# Minibinder design against an HTH merR-type protein

The target is an HTH merR-type domain-containing protein from Eubacteriales.

Target sequence: MDDVLMRIGEIAAFFGVSVKALRVYEKMGILKPVKVDEKTGYRYYTADQVKQLDAILELRELGFSLLEIQKLLESIMTKEQYMEVLVHKKIMWQDKIFQAQDRIDAIDEVIEKLETSLPPVKLHELTEDERAALLNRIACLDVSLHDLHGRNILTEALWL

Starting binder: VNKKQRKAARRLMREFIDYARENAKEEKIRKVFDELLELIKELGISKGFADFLKKVLEKQKKQ

Computed backbone of the complex, before any changes:
């Protein structure tokens, strides 16, 4: 097992990561090749290190930074301590879901205002009274847009 | 590249290494090996990786 080696290019291709990423892991001490050929500079990895890379990538996919992974690998932790770390990461993602939902709700409010604020009629076809009513509706929609800054932002977002 | 196929290949690689280490039945190791080779071809992964798997299988037989 341990005397069967894989070159850096082959392991990178298998996992779909760059050779550069593996060199970063080496520099950080997260995953060091078992052998560097003196003549070619090629780096080699064992089957155990293939499994270690898989675990590193799983942690990355869960949202752990390389620094967090480095600290996890340097620590001797009980099963319960690892579970606490995972629970904390889960809470972080739950908070991000909440924040993303808030943004979606805000976007929906903007869409609703756009759907109700402007009639689907060409402005040049309006009478003076209808044009005045449309402008008044824009001003009422723009209670917060009565501020010149807010009016500019919304206008640029909608008509650009 | 199919993220789902790559995840399956990684799982099979873990299984292959574990089975070879446990000296599991050759039939079981061969089944995982064949499935892994098929995914490697579909993903366009280099021949060098397939050679690595073959060497692992050969080493297990000698022990």
């Amino acid at each position: 097992m341990d005397d069967v080696l894989m070159r850096i290019g082959e392991i990178a291709a298998f996992f779909g990561v760059s050779v550069k990423a593996l060199r970063v892991y080496e520099k950080m001490g997260i995953l060091k090749p078992v052998k560097v050929d003196e003549k070619t500079g090629y780096r080699y990895y064992t089957a155990d290190q293939v499994k270690q890379l898989d675990a590193i990538l799983e942690l990355r996919e869960l949202g752990f930074s390389l620094l967090e992974i480095q600290k996890l690998l340097e620590s001797i932790m009980t099963k319960e301590q690892y579970m606490e770390v995972l629970v904390h990461k889960k809470i972080m993602w739950q908070d991000k879901i909440f924040q993303a939902q808030d943004r979606i709700d805000a976007i929906d409010e903007v869409i609703e205002k756009l759907e109700t604020s402007l009639p689907p009629v060409k402005l040049h076809e309006l009478t003076e009274d209808e044009r005045a009513a449309l402008l008044n509706r824009i001003a009422c929609l723009d209670v917060s847009l009565h501020d010149l800054h807010g009016r500019n932002i919304l206008t640029e977002a909608l008509w650009l | 590249v199919n993220k789902k196929q790559r995840k399956a290949a990684r799982r099979l690689m873990r299984e292959f290494i574990d089975y070879a280490r446990e000296n599991a039945k050759e039939e079981k190791i061969r089944k995982v090996f064949d499935e892994l080779l098929e995914l490697i071809k579909e993903l366009g992964i280099s021949k060098g990786f397939a050679d690595f798997l073959k060497k692992v299988l050969e080493k297990q037989k000698k022990q």

All structures and outcomes here are computed by a prediction model rather than measured, and real binding may differ.

## Trial 1

Tryptophan in place of the binder's Ala20, with methionine in place of Lys59, is strongly disfavored by the calculation. Ala20 only grazes target Met1, while Lys59 forms a salt bridge with target Asp3. The variant has no reliable pose. Crowding by tryptophan is a possible cause, but the replacements are not separated. The starting design remains the baseline, the best so far.

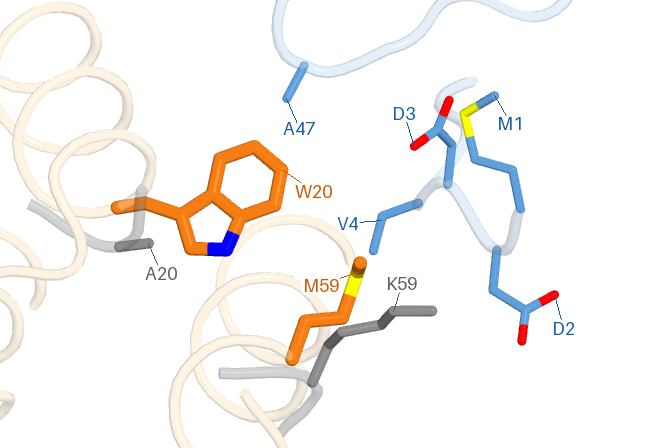
Binder Trp20 and Met59 near target Met1, Asp3 and Val4, with old side chains gray, new ones orange and target residues blue. Each close-up shows one of several predicted models, with close polar atoms joined by dashes; only those that persist from model to model count as bonds in the text.

## Trial 2

Glutamate in place of Ile17 gives a far poorer predicted binder. The isoleucine, on the binder's first helix, lies against target Ala47, Val50 and Lys51, and with glutamate the model cannot place the binder confidently. Burying a charge against this largely nonpolar patch probably costs more than the nearby lysine can repay.

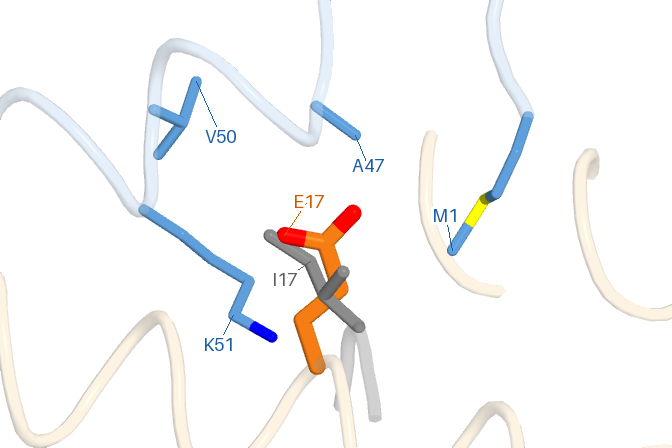
Glutamate at binder position 17, overlaid on the earlier pose beside target Ala47, Val50 and Lys51.

## Trial 3

With tyrosine in place of Ile17 and asparagine in place of Phe52, the design is heavily disfavored by the calculation. Phe52, on the third helix, covers target Val4, Leu5, Met6 and Ala47. Asparagine is small and polar for that surface, and tyrosine may fit poorly in the isoleucine's space. Either could explain why no dependable complex emerges.

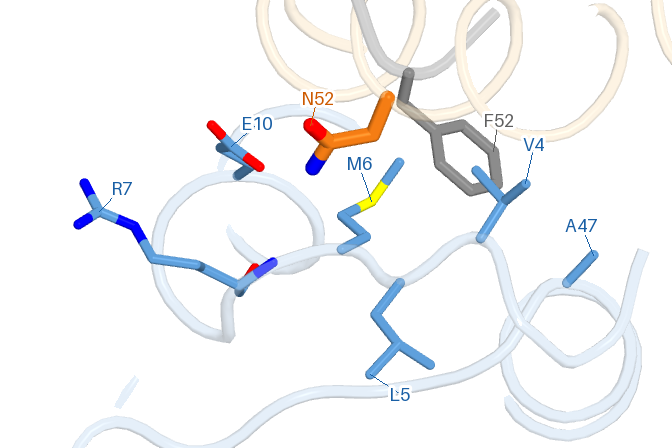
Asparagine at binder position 52, overlaid on the earlier pose near target Val4, Leu5, Met6 and Ala47.

## Trial 4

Tyrosine in place of Leu36 makes a poorer predicted binder. The leucine reaches from the second helix to target Phe14, and the variant's placement is uncertain. A larger ring with a polar hydroxyl may disturb the packing around that phenylalanine.

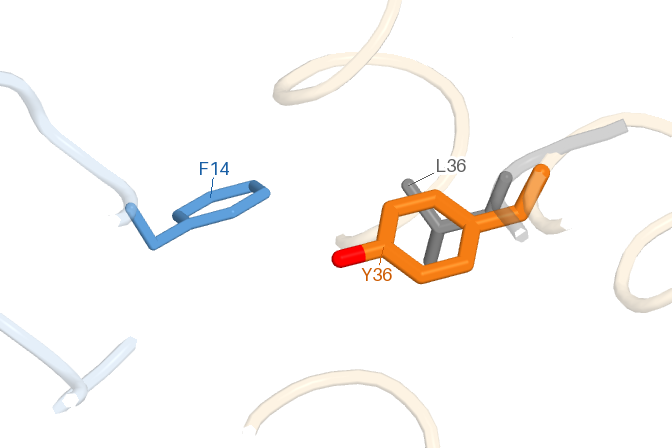
Tyrosine replacing binder Leu36, with target Phe14.

## Trial 5

This trial puts phenylalanine in place of Arg6, methionine in place of Lys7 and of Ile17, and glycine in place of Phe52. The calculation strongly disfavors the set and finds no trustworthy pose. In the baseline, Arg6 hydrogen-bonds to the backbone of target Ala13 and Phe14, and Lys7 pairs with target Glu61. Neither new side chain can do the same, and glycine removes the ring at 52, so there are several plausible causes.

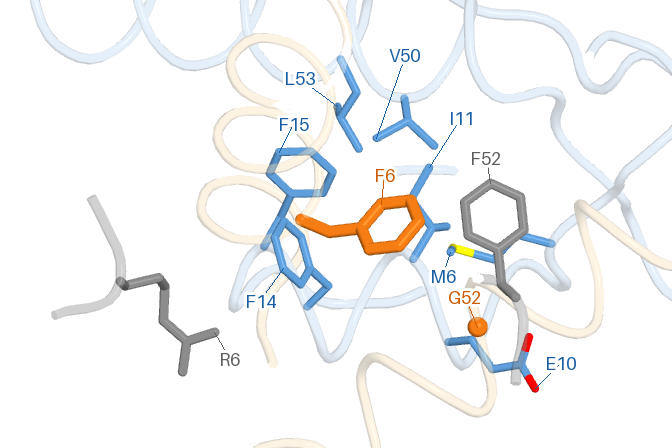
Binder Phe6 and Gly52, overlaid on the earlier pose with target Met6, Phe14, Phe15 and Val50.

## Trial 6

Tyrosine in place of Asp18, glycine in place of Arg21, alanine in place of Gly48 and leucine in place of Phe52 together yield a much poorer predicted binder. Asp18 forms a salt bridge with target Lys51, and Arg21 with target Asp2 and Asp48, while Gly48 just brushes target Glu10. Removing those charges and shrinking residue 52 may both contribute, but the variant has no credible pose to inspect.

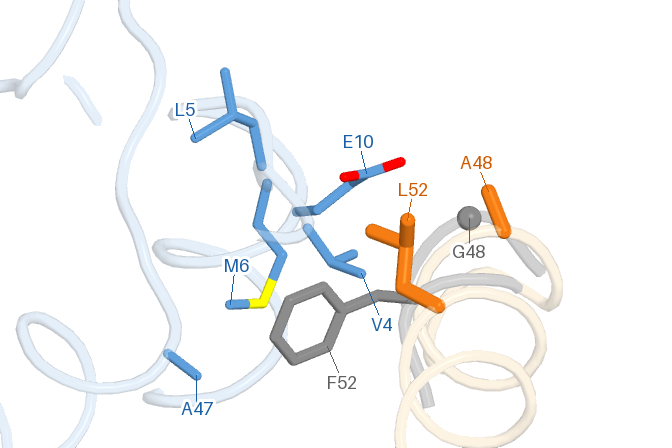
Binder Leu52 and Ala48 near target Val4, Met6, Glu10 and Ala47.

## Trial 7

The calculation sharply disfavors glycine in place of Arg10 combined with leucine in place of Phe49. Arg10 forms salt bridges with target Asp54, Glu58 and Glu61 and rests on target Phe15 and Leu57. Phe49 contacts target Met6 and Phe14. Glycine offers no side chain and tends to weaken helices, which may explain the unresolved pose, although the leucine could also matter.

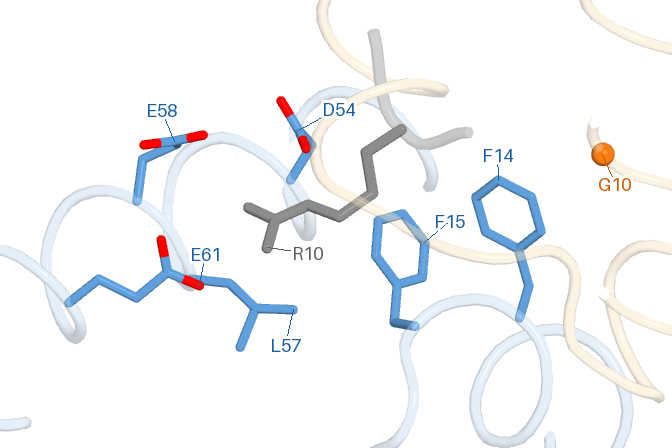
Glycine at binder position 10, overlaid on the earlier pose facing target Asp54, Glu58 and Glu61.

## Trial 8

A far poorer predicted binder results from phenylalanine in place of Arg6 and aspartate in place of Ile17. No convincing pose is found. Phenylalanine cannot donate the arginine's hydrogen bonds to the target backbone, and aspartate, like glutamate in trial 2, brings a charge to the patch around target Val50. Both are plausible liabilities.

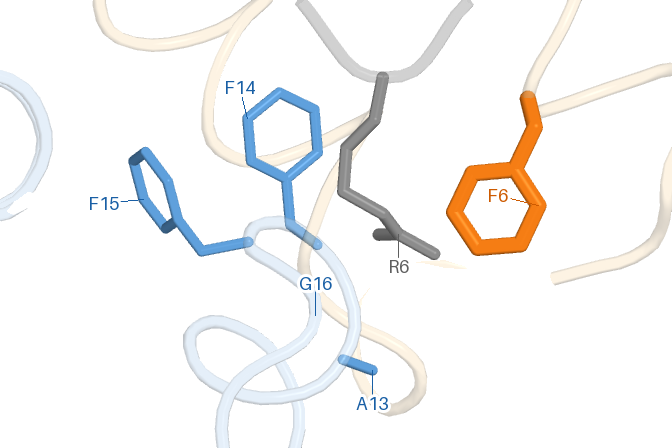
Phenylalanine at binder position 6, overlaid on the earlier pose beside target Ala13, Phe14, Phe15 and Gly16.

## Trial 9

Tyrosine in place of Lys59 is favored by the calculation. The salt bridge to target Asp3 gives way to packing against target Met1 and a hydrogen bond to its backbone. A ring that covers nonpolar surface while also hydrogen-bonding may be worth more than an ion pair at the edge of the interface. This design becomes the baseline.

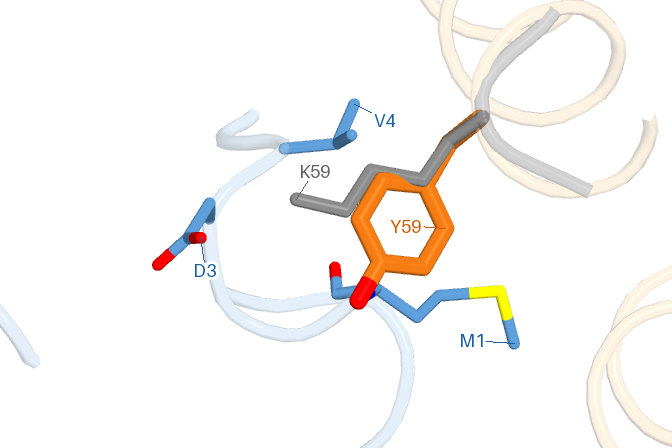
Tyrosine replacing binder Lys59, near target Met1, Asp3 and Val4.

## Trial 10

Lysine in place of Gly48 leaves predicted binding essentially unchanged. The lysine lies against target Glu10, which glycine hardly reaches, and binder Met13 gains contact with target Asp54. Meanwhile binder Ile17 loses target Val50 and binder Ala20 loses target Met1, so the shifts may cancel. The replacement is not kept.

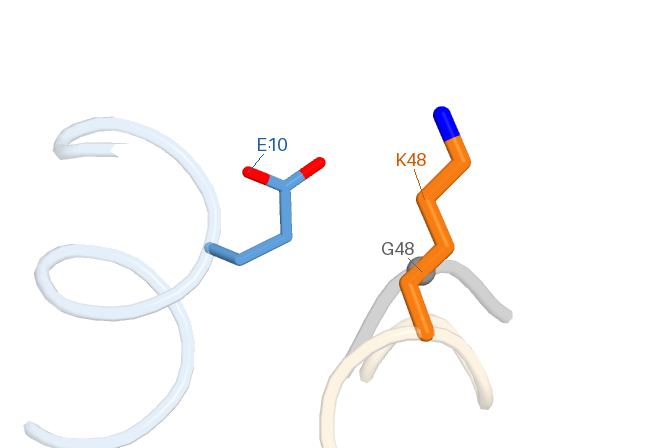
Lysine replacing binder Gly48, beside target Glu10.

## Trial 11

Threonine in place of Phe49 and isoleucine in place of Phe52 are, as a pair, strongly disfavored by the calculation. The two rings cover the target surface around Val4, Met6 and Phe14, and without them the model settles on no clear pose. Smaller, beta-branched side chains probably cover less of it and may suit the third helix less well.

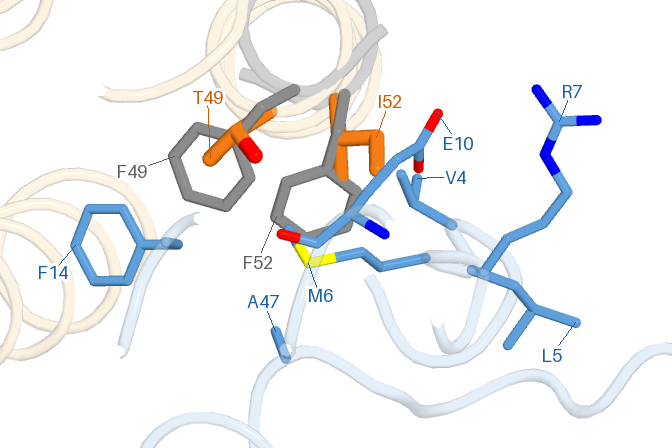
Binder Thr49 and Ile52, overlaid on the earlier pose with target Val4, Met6, Phe14 and Ala47.

## Trial 12

Glycine in place of Ile45, alongside alanine in place of Phe52, produces a much poorer predicted binder. Ile45 sits in a binder loop and touches target Ala13 and Phe14. Both replacements strip nonpolar bulk from the interface, a likely reason the binder can no longer be positioned reliably.

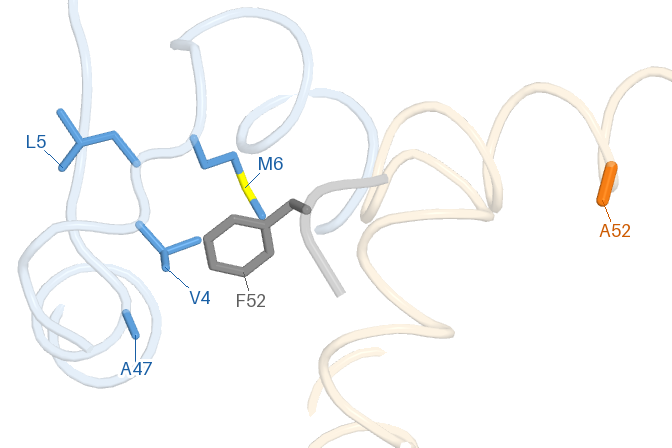
Alanine at binder position 52, overlaid on the earlier pose near target Val4, Leu5, Met6 and Ala47.

## Trial 13

Here the binder takes glutamine in place of Arg21, proline in place of Glu38, lysine in place of Gly48 and arginine in place of Lys55. The result is a far better predicted binder, and all four replacements enter the baseline.

Gln21 hydrogen-bonds to target Asp48 and Lys51, replacing the arginine's salt bridges to target Asp2 and Asp48. A neutral amide may suit these oppositely charged neighbors better, since in the starting design Arg21 lies close to the like charge of target Lys51. Lys48 touches target Glu10 but also approaches target Arg7, Arg55 keeps the contact with target Val4, and position 38 has no lasting target contact before or after. Lys48 alone made no clear difference in trial 10, and no single replacement can be credited.

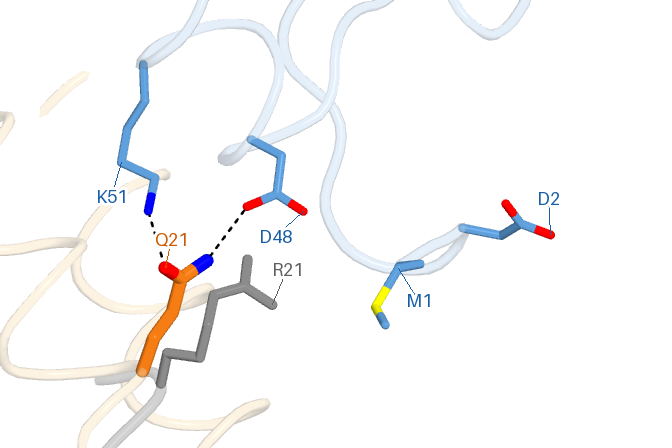
Glutamine replacing binder Arg21, with target Met1, Asp2, Asp48 and Lys51.

## Trial 14

The calculation favors valine in place of Ile45 together with tryptophan in place of Phe52. Valine preserves the contact with target Phe14. Tryptophan loses target Leu5 but still covers Val4, Met6, Ala47 and Val50, and it adds a hydrogen bond to the backbone of target Val4. A large ring with a donor group plausibly suits this site, although its effect is not isolated. Both replacements are carried into the baseline.

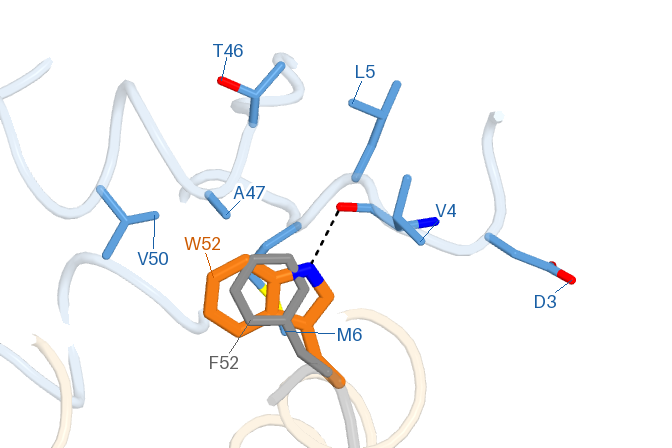
Tryptophan replacing binder Phe52, among target Val4, Met6, Ala47 and Val50.

## Trial 15

Lysine in place of Arg10 and phenylalanine in place of Gln21 make a far poorer predicted binder, with no reliable pose. Lysine keeps the charge facing target Asp54 and Glu61 but lacks arginine's broad, flat hydrogen-bonding group. Phenylalanine cannot make the glutamine's bonds to target Asp48 and Lys51. Either loss could be responsible.

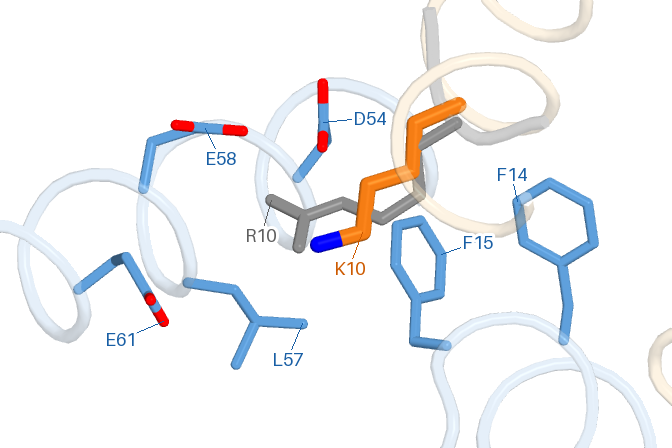
Lysine replacing binder Arg10, near target Phe15, Asp54 and Glu61.

## Trial 16

Glutamate in place of Lys28, with asparagine in place of Asp51, is heavily disfavored by the calculation. Neither original binder residue touches the target consistently, yet the variant's pose is uncertain. The contacts do not explain this result.

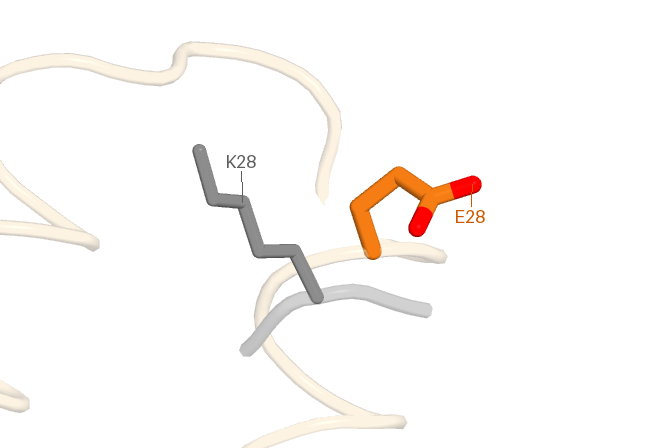
Glutamate at binder position 28, overlaid on the earlier pose with no target residue close enough to draw.

## Trial 17

With tyrosine in place of Ala9 and tryptophan in place of Phe49, the design is a much poorer predicted binder. Both positions still touch target Phe14, with Tyr9 adding a hydrogen bond to its backbone and Trp49 reaching target Ala13. However, the pose shifts, and binder Arg6 loses its backbone hydrogen bonds to target Ala13 and Phe14 and its contact with Phe15. The added bulk seems to displace the binder at a cost the new contacts do not cover.

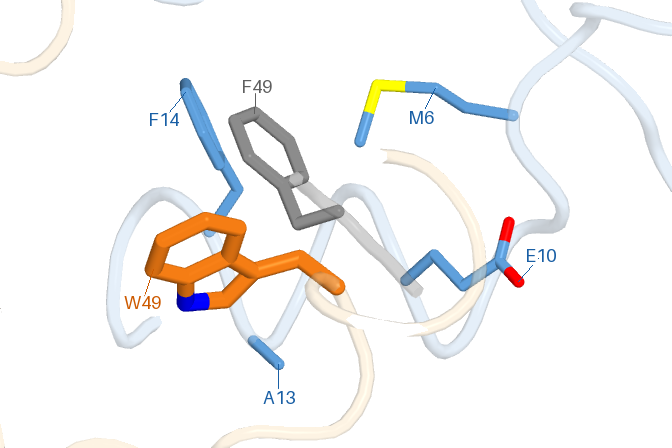
Tryptophan replacing binder Phe49, with target Met6, Glu10, Ala13 and Phe14.

## Trial 18

Isoleucine in place of Gln5, leucine in place of Glu15, proline in place of Lys25 and tyrosine in place of Phe33 leave the prediction about level. None of these binder positions holds a persistent target contact before or after, which fits the neutral result. The baseline stays as it is.

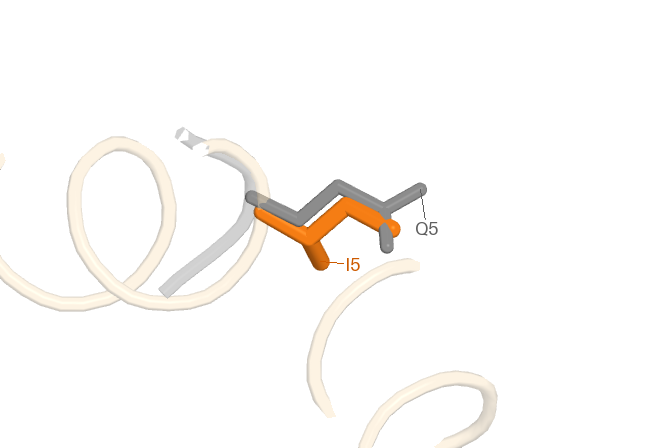
Isoleucine replacing binder Gln5, with no target residue close enough to draw.

## Trial 19

Leucine in place of Arg10 is strongly disfavored by the calculation. Leucine cannot reproduce the salt bridges to target Asp54 and Glu61 or the hydrogen bond to the Asp54 backbone, and no confident complex is obtained. This lone replacement shows that the prediction depends on Arg10. Given the lysine variant in trial 15, the arginine's shape may matter along with its charge.

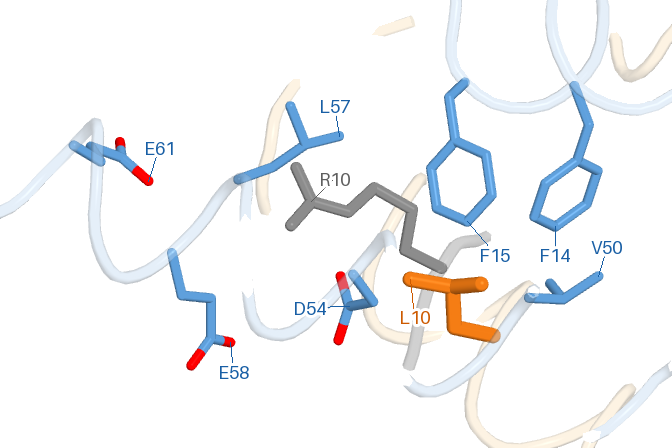
Leucine replacing binder Arg10, facing target Phe15, Asp54, Glu58 and Glu61.

## Final design and what the target wants

The best design comes from trial 14 and carries Gln21, Pro38, Val45, Lys48, Trp52, Arg55 and Tyr59. It is a far better predicted binder than the start, with a confidently modelled interface.

Final binder: VNKKQRKAARRLMREFIDYAQENAKEEKIRKVFDELLPLIKELGVSKKFADWLKRVLEYQKKQ

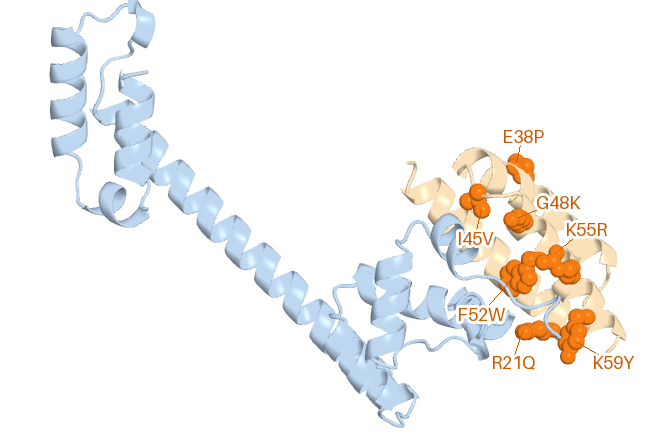
The whole final complex, with the target pale blue, the binder pale orange and side chains that differ from the start as orange spheres.

Along the binder's first helix, the predictions favor arginine at 10 facing target Asp54 and Glu61, and a nonpolar isoleucine at 17 against target Ala47 and Lys51. Single replacements support both. Binder Lys7, Arg14 and Asp18 supply further salt bridges, Arg6 bonds to the target backbone, and glutamine at 21 appears to suit the mixed charges of target Asp48 and Lys51.

Target Phe14 is met by binder Ala9, Met13, Val45 and Phe49, where the predictions favor nonpolar side chains of about the present size. On the third helix they favor a large aromatic at 52, with tryptophan in the best design, and tyrosine at 59, which finally rests on target Val4.

The predictions argue against removing Arg10, placing an acid at 17, putting tyrosine at 36 and enlarging 9 and 49 together. Every variant with a smaller residue at 52 is also disfavored, though always alongside other replacements. Even positions away from the target need checking, as the pair at 28 and 51 shows.